# Mutating a nanobody against dihydroneopterin aldolase

Target, dihydroneopterin aldolase from Alteromonadaceae: MDKIHIEGLQLFAVIGVYDWERLSPQKLIVDVVLHISLEQAAMTDSLEDTVDYAQVAGDLETLTNTCQPKLLEHLAGKMCQLILENYPVQTVEIKLSKPDILAKANNVAVQMVRSKLATEK

Starting nanobody, numbered sequentially rather than by an antibody scheme: QVQLQESGGGLVQAGGSLRLSCAVSGIIFSKYHLYWYRQAPGKQRELVAIIFPTGSTLYADSAKGRFTISRDNTKNTVYLQMDNLKPEDTAVYYCNAKRYGDQYWGQGTQVTVSS

The two are predicted to dock like this:
Amino acid sequence: MDKIHIEGLQLFAVIGVYDWERLSPQKLIVDVVLHISLEQAAMTDSLEDTVDYAQVAGDLETLTNTCQPKLLEHLAGKMCQLILENYPVQTVEIKLSKPDILAKANNVAVQMVRSKLATEK
Amino acid sequence: QVQLQESGGGLVQAGGSLRLSCAVSGIIFSKYHLYWYRQAPGKQRELVAIIFPTGSTLYADSAKGRFTISRDNTKNTVYLQMDNLKPEDTAVYYCNAKRYGDQYWGQGTQVTVSS
């Protein structure tokens, strides 16, 4: 399955469980992998045959600005759901990073993989 | 030719309600992300709400709990129901339709909330 990558998308969110985390936004880094065939777009050179990754990035920014989750897992789950519900991708991978949360670590991240359910009915 | 026409603006007292409509022609309406933006005098245009082709919605913090975006794909119209209006909501409200490189704006409708 072909893939579209959005790497290093910088977002800001109020996120976490501690009081100081609830007072102001923290930097998040999002890496997205969209699983979708690129065969048609490669043949047609048509925007109609691919996913608008700029729109995806904007949607993730809007989602992040409209909620104040406690957990990275919760926000990452909402990002996956938004993408699967609104875009014609079979599988989405989200790595959601809090690069500044641990002074002695370069990064803390969660990574999720979610797929559309097979046709049910 | 693509046309977006807002309506439903006007003068309302604080605590009141208004419903904005935006009639859209010249595109395959059901495939577009639809937005409401607003711009107060001397300020930058800001997002109010998005409704996706699927019907999913997202709201700016200033709108949550008070405003509701909806769409009717049979009438090619997007709506913004605005409840419990405050003077801070005074602005020109714009509808916007976006898909890939295509982006279209309406002319705007004035909403004025008196104290």
């Amino acid at each position: 399955m072909d893939k579209i990558h959005i790497e290093g998308l910088q977002l800001f969110a109020v996120i976490g469980v501690y009081d100081w985390e609830r007072l102001s936004p923290q930097k998040l880094i999002v890496d997205v992998v969209l699983h979708i065939s690129l065969e048609q777009a490669a043949m047609t050179d048509s925007l109609e045959d691919t996913v608008d990754y700029a729109q995806v990035a904007g949607d993730l920014e809007t989602l992040t600005n409209t909620c104040q989750p406690k957990l990275l897992e919760h926000l990452a789950g909402k990002m996956c759901q938004l993408i699967l519900e609104n875009y014609p991708v079979q599988t989405v991978e989200i790595k959601l990073s809090k690069p500044d949360i641990l002074a002695k670590a370069n990064n803390v991240a969660v990574q999720m993989v979610r797929s559309k359910l097979a046709t049910e009915k | 030719q693509v046309q977006l026409q807002e309506s439903g603006g006007g003068l309302v007292q604080a605590g009141g309600s208004l419903r904005l409509s935006c009639a859209v022609s010249g595109i395959i309406f059901s495939k577009y992300h639809l937005y409401w933006y607003r711009q107060a005098p001397g300020k930058q245009r800001e997002l109010v709400a998005i409704i996706f082709p699927t019907g999913s919605t997202l709201y700016a913090d200033s709108a949550k709990g008070r405003f509701t975006i909806s769409r009717d794909n049979t009438k090619n119209t997007v709506y913004l129901q605005m409840d419990n209006l405050k003077p801070e909501d005074t602005a020109v409200y714009y509808c916007n339709a976006k898909r890939y490189g295509d982006q279209y704006w309406g002319q705007g409708t004035q909403v004025t909330v008196s104290s």

Every structure and effect on binding below is a computational prediction, plausible but not measured.

## Mutant 1: F52W+Y100H

F52W+Y100H makes no appreciable difference to the prediction. In CDR2, tryptophan keeps phenylalanine's packing against target D59, L82 and N86 and adds a hydrogen bond to D59. In CDR3, the smaller histidine still reaches target L47 and D52 but gives up T50 and V51. Binder K64 also loses its hydrogen bond to target T66. Gains and losses may cancel, and the starting design stays.

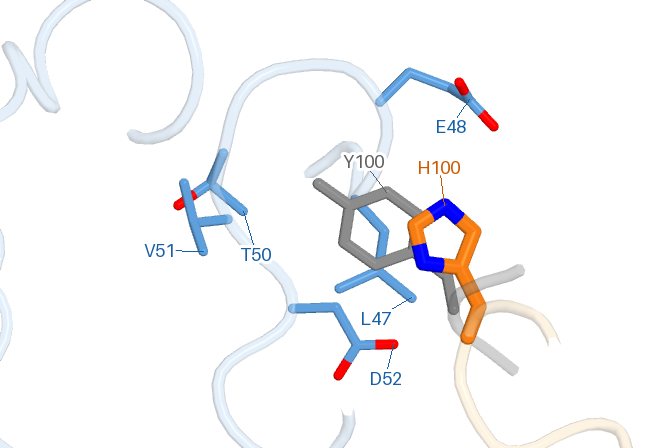
Y100H near target L47, T50, V51 and D52, with the old side chain gray, the new one orange and target residues blue. Dashes in these pictures mark polar contacts in a single prediction; only those that persist from model to model count as bonds in the text.

## Mutant 2: F52H+S56Q

The calculation strongly disfavors F52H+S56Q. Binder F52 lies against target D59, L82 and N86, while binder S56 only grazes E85 and N86. Histidine offers less hydrophobic surface and glutamine needs more room. Either could hurt, but the mutant has no reliable predicted placement in which to check.

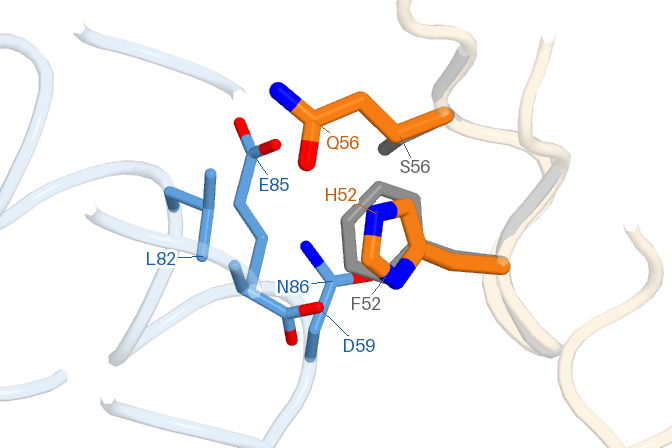
F52H+S56Q laid onto the earlier pose, beside target D59, L82, E85 and N86.

## Mutant 3: H33K+Y100H

H33K+Y100H brings a predicted gain and becomes the best design so far. In CDR1, H33 packs against target Q55 and hydrogen-bonds to D59 and Y87; lysine trades these contacts for a salt bridge with D59. Binder H100 again sheds tyrosine's contacts with target T50 and V51, but touches L47 and hydrogen-bonds to D52 and Q55. Charge pairing is a plausible source of the gain, although H33K is not tested alone.

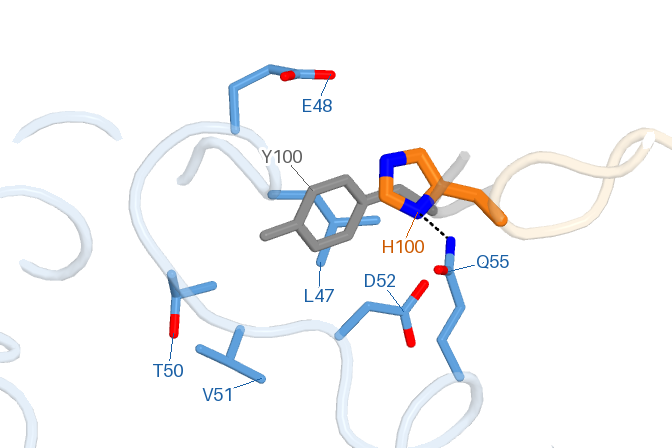
Y100H beside target L47, T50, V51, D52 and Q55.

## Mutant 4: K33S+T54H

A large predicted loss follows K33S+T54H, and the binder's position becomes uncertain. Short, neutral serine cannot replace the salt bridge to target D59, and a bulky histidine may disrupt threonine's hydrogen bond to target N86. The two effects cannot be separated.

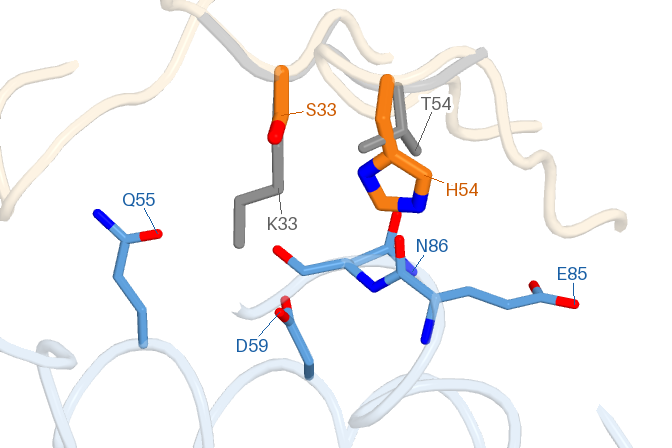
K33S+T54H overlaid on the earlier pose, with target Q55, D59, E85 and N86.

## Mutant 5: L58R+Y59H

L58R+Y59H is heavily disfavored by the calculation, which finds no convincing complex. Binder L58 rests on target L63, whereas binder Y59 hardly reaches target T66. Putting a charge into a leucine–leucine contact is probably costly, though the tyrosine may also support the nanobody's own structure.

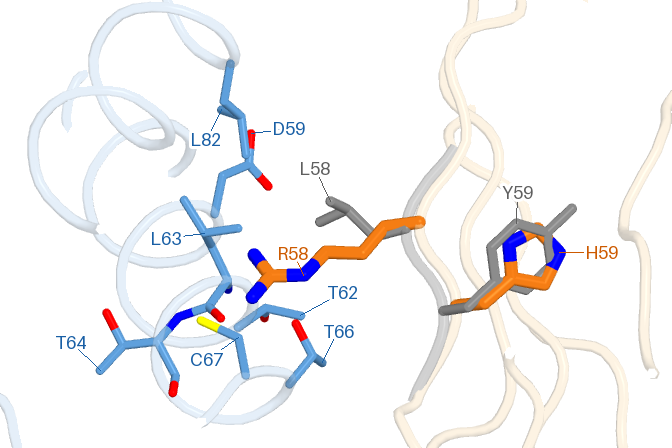
L58R+Y59H superimposed on the earlier pose, near target T62, L63 and T66.

## Mutant 6: I50V+F52Y

With I50V+F52Y the prediction is essentially unchanged, so neither mutation is kept. Valine, one carbon smaller, loses isoleucine's contact with target T62. Tyrosine preserves the ring's packing against target D59 and N86 and adds a hydrogen bond to D59, perhaps offsetting that loss.

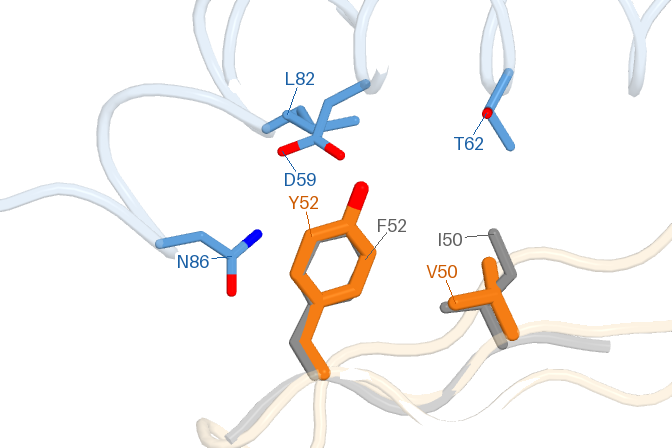
I50V+F52Y with target D59, T62, L82 and N86.

## Mutant 7: K98Q+R99H

The calculation favors K98Q+R99H, and both mutations are carried forward. Binder position 98 makes no lasting target contact with either side chain. At 99, a salt bridge with target E48 becomes a hydrogen bond, while the backbone of binder H100 gains a hydrogen bond to target Q55. Removing two adjacent positive charges may let CDR3 settle differently, but the contacts do not show which mutation matters.

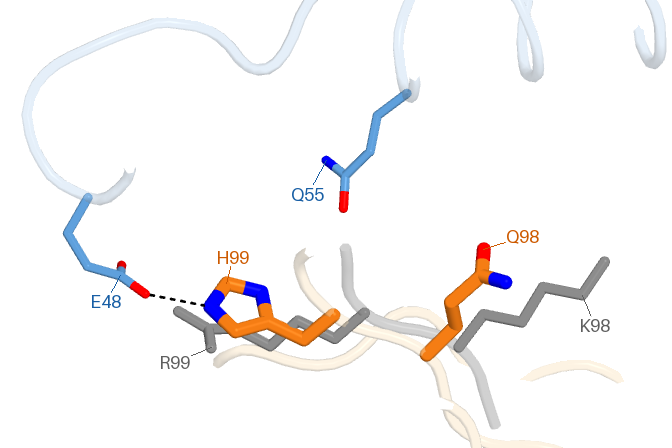
K98Q+R99H near target E48 and Q55.

## Mutant 8: F52D+H100I

F52D+H100I produces a large predicted loss, with no dependable binding geometry. Aspartate removes the ring lying against target D59 and N86 and would bring a negative charge close to D59. Isoleucine cannot make histidine's side-chain hydrogen bond to target D52. Both look poorly suited to this acidic surface.

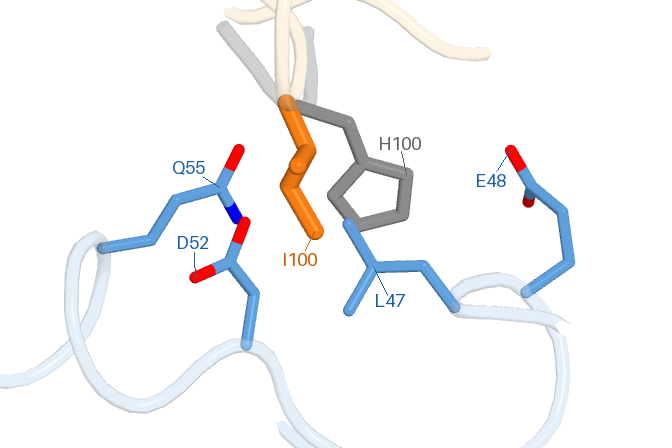
H100I laid onto the earlier pose, among target L47, E48, D52 and Q55.

## Mutant 9: F52W+G101S

F52W+G101S is favored by the calculation and becomes the best design so far. Tryptophan retains the packing against target D59 and N86, extends it to L82, and hydrogen-bonds to D59, as its ring NH allows. Binder I50 loses contact with target T62, and binder position 101 has no stable target contact before or after. Tryptophan is the likelier contributor, yet serine could influence the loop, and F52W brings no net gain in mutant 1.

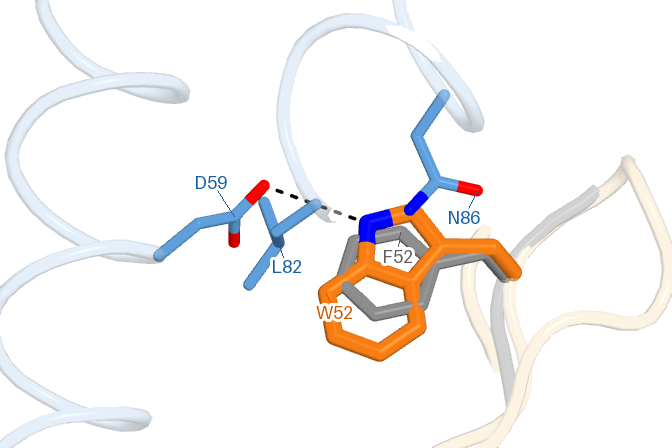
F52W against target D59, L82 and N86.

## Mutant 10: S56T+L58M+Y59D

For S56T+L58M+Y59D, the result is a predicted loss. Binder S56 now hydrogen-bonds to both target E85 and N86; threonine bonds to and packs against N86 only. Methionine keeps leucine's contacts with target L63 and T66, and binder position 59 still just brushes T66. The missing bond or the added negative charge could be responsible.

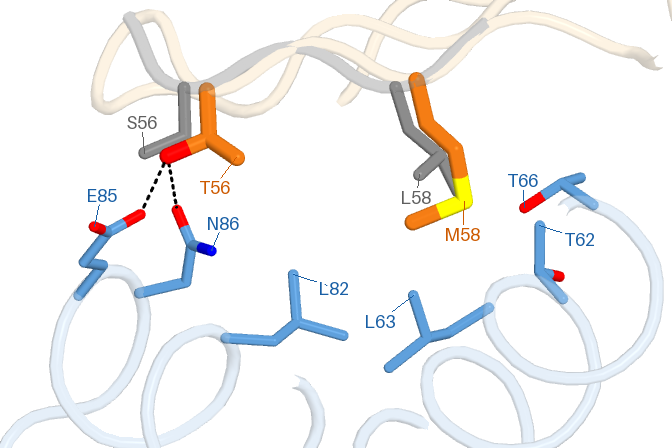
S56T+L58M with target L63, T66, E85 and N86.

## Mutant 11: W52F+H100N

The calculation disfavors W52F+H100N. Phenylalanine touches the same residues as tryptophan but cannot hydrogen-bond to target D59. Asparagine stays against target L47 and D52 but loses the hydrogen bonds to E48, D52 and Q55. New contacts from binder K33 to target Q55 and binder I50 to target T62 apparently fail to compensate, suggesting that packing alone is not enough.

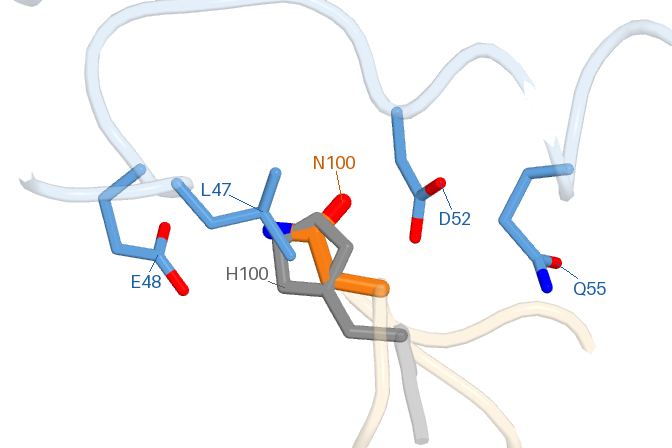
H100N beside target L47, E48, D52 and Q55.

## Mutant 12: L58T+Y59R

L58T+Y59R gives a steep predicted loss, and the nanobody cannot be placed with confidence. Threonine is shorter and more polar than leucine and may fail to cover target L63 and T66. Arginine replaces a tyrosine at the fringe of the interface, with unknown effect.

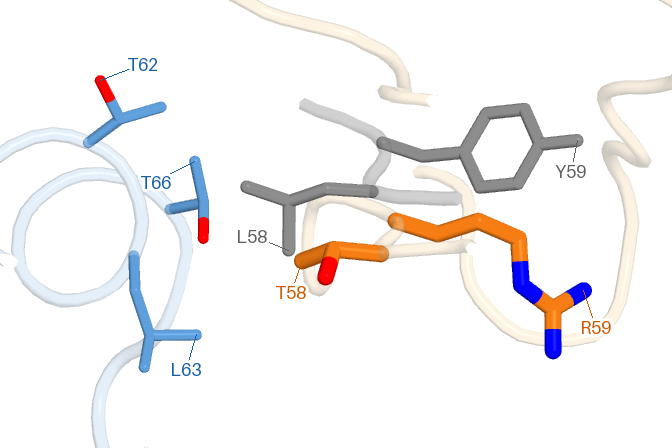
L58T+Y59R near target T62, L63 and T66.

## Mutant 13: L58Y+Y59W

L58Y+Y59W is also strongly disfavored by the calculation, again without a trustworthy complex. The larger rings may not fit where leucine meets target L63 and T66. Every change at binder position 58 comes with one at 59, however, so losing Y59 could equally explain the pattern.

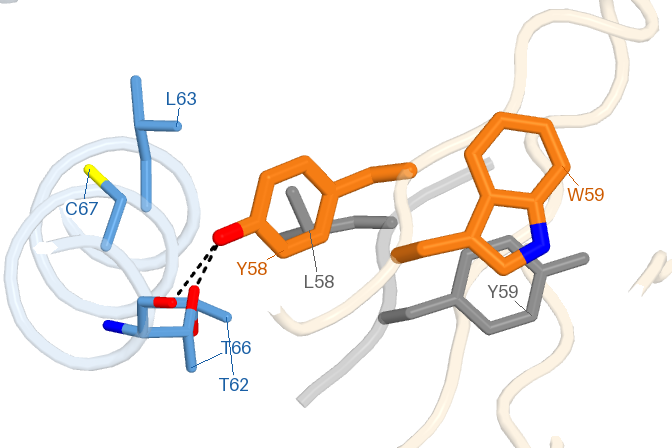
L58Y+Y59W near target T62, L63, T66 and C67.

## Mutant 14: I28T+H99R

I28T+H99R is neutral in the calculation and is not retained. Binder position 28 forms no persistent target contact either way. Arginine restores the salt bridge with target E48, while binder H100 loses its hydrogen bond to that residue. One way of engaging the carboxylate seems to substitute for the other.

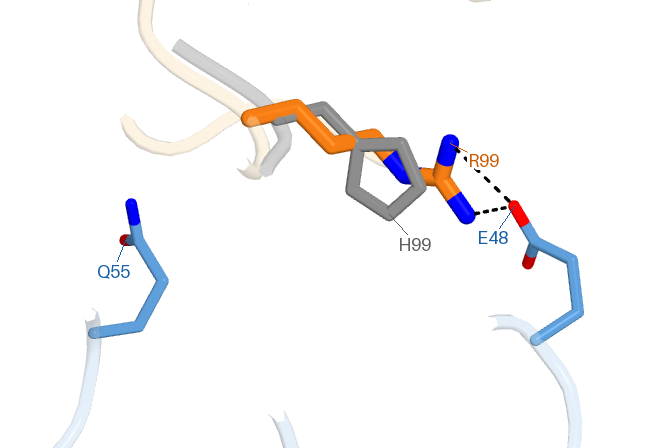
H99R with target E48 and Q55.

## Mutant 15: T54V+H99S

T54V+H99S leads to a predicted loss. Valine resembles threonine in shape but lacks its hydroxyl, so it touches target N86 without hydrogen-bonding. Serine at 99 loses target E48 and merely skims Q55. The hydrogen bonds from binder S56 to target E85 and binder H100 to target E48 also disappear, so the loss probably reflects thinner polar networks at both sites.

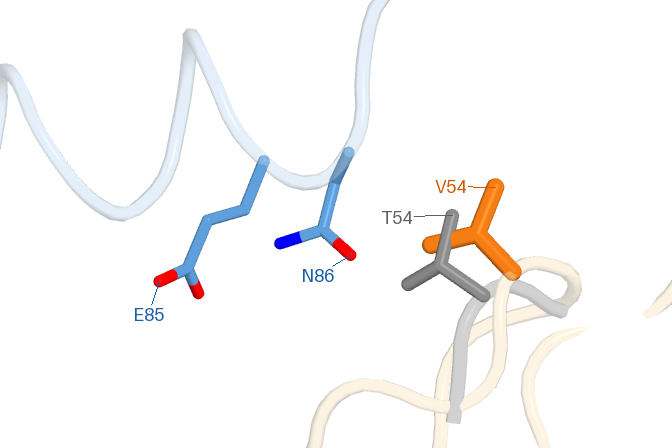
T54V beside target E85 and N86.

## Mutant 16: I28T+T54S+Q103N

I28T+T54S+Q103N yields a predicted gain, and all three mutations are kept. Serine preserves threonine's hydrogen bond to target N86, while binder positions 28 and 103 have no sustained target contact before or after. The contacts do not explain this gain.

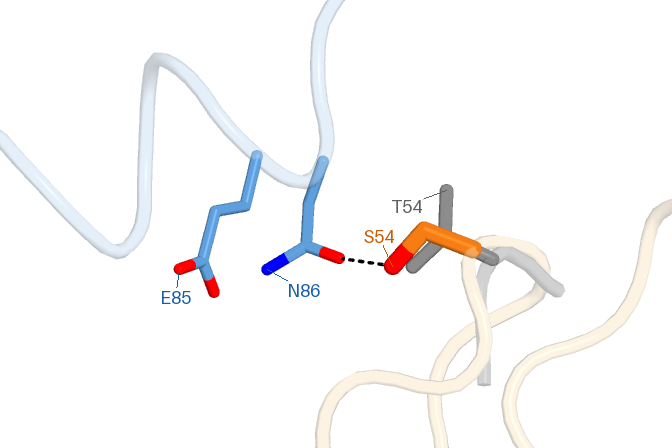
T54S beside target E85 and N86.

## The final design: I28T+H33K+F52W+T54S+K98Q+R99H+Y100H+G101S+Q103N

Mutant 16 is the best design overall and inherits the mutations of mutants 3, 7 and 9. The calculation strongly favors it over the starting nanobody and predicts its interface with confidence.

Final sequence: QVQLQESGGGLVQAGGSLRLSCAVSGITFSKYKLYWYRQAPGKQRELVAIIWPSGSTLYADSAKGRFTISRDNTKNTVYLQMDNLKPEDTAVYYCNAQHHSDNYWGQGTQVTVSS

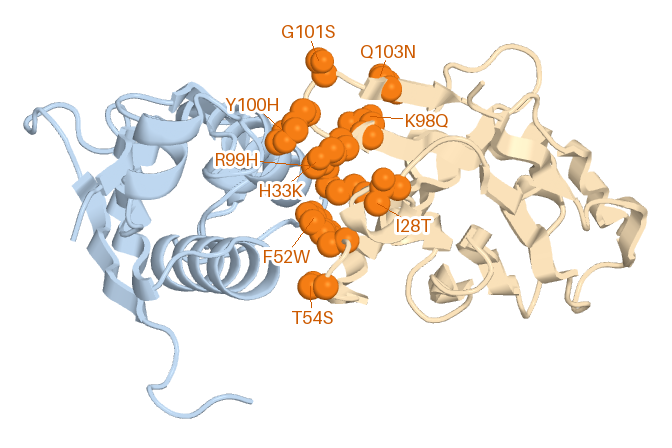
The final complex, with the target pale blue, the binder pale orange and side chains that differ from the start as orange spheres.

## What this target wants from a binder

The predictions favor hydrogen-bond donors and well-placed positive charges facing the target's acidic residues. Target D59 pairs with lysine at binder position 33 and with an aromatic ring at 52, preferably one that donates a hydrogen bond, such as tryptophan. Target E48 forms a salt bridge with binder K31 in the final model and accepts histidine or arginine at binder position 99. Binder H100 combines packing against target L47 with hydrogen bonds to E48, D52 and Q55.

In CDR2, the predictions favor small hydroxyl side chains, with serine at 54 and 56 facing target E85 and N86. They also favor keeping binder L58, which covers target T62, L63 and T66, together with its neighbor Y59.

Predicted losses accompany small polar or acidic residues at binder position 52, joint replacement of L58 and Y59, and removal of the polar contacts at 33, 54, 99 or 100. These are the changes to avoid, with the caution that each is tested only alongside other mutations.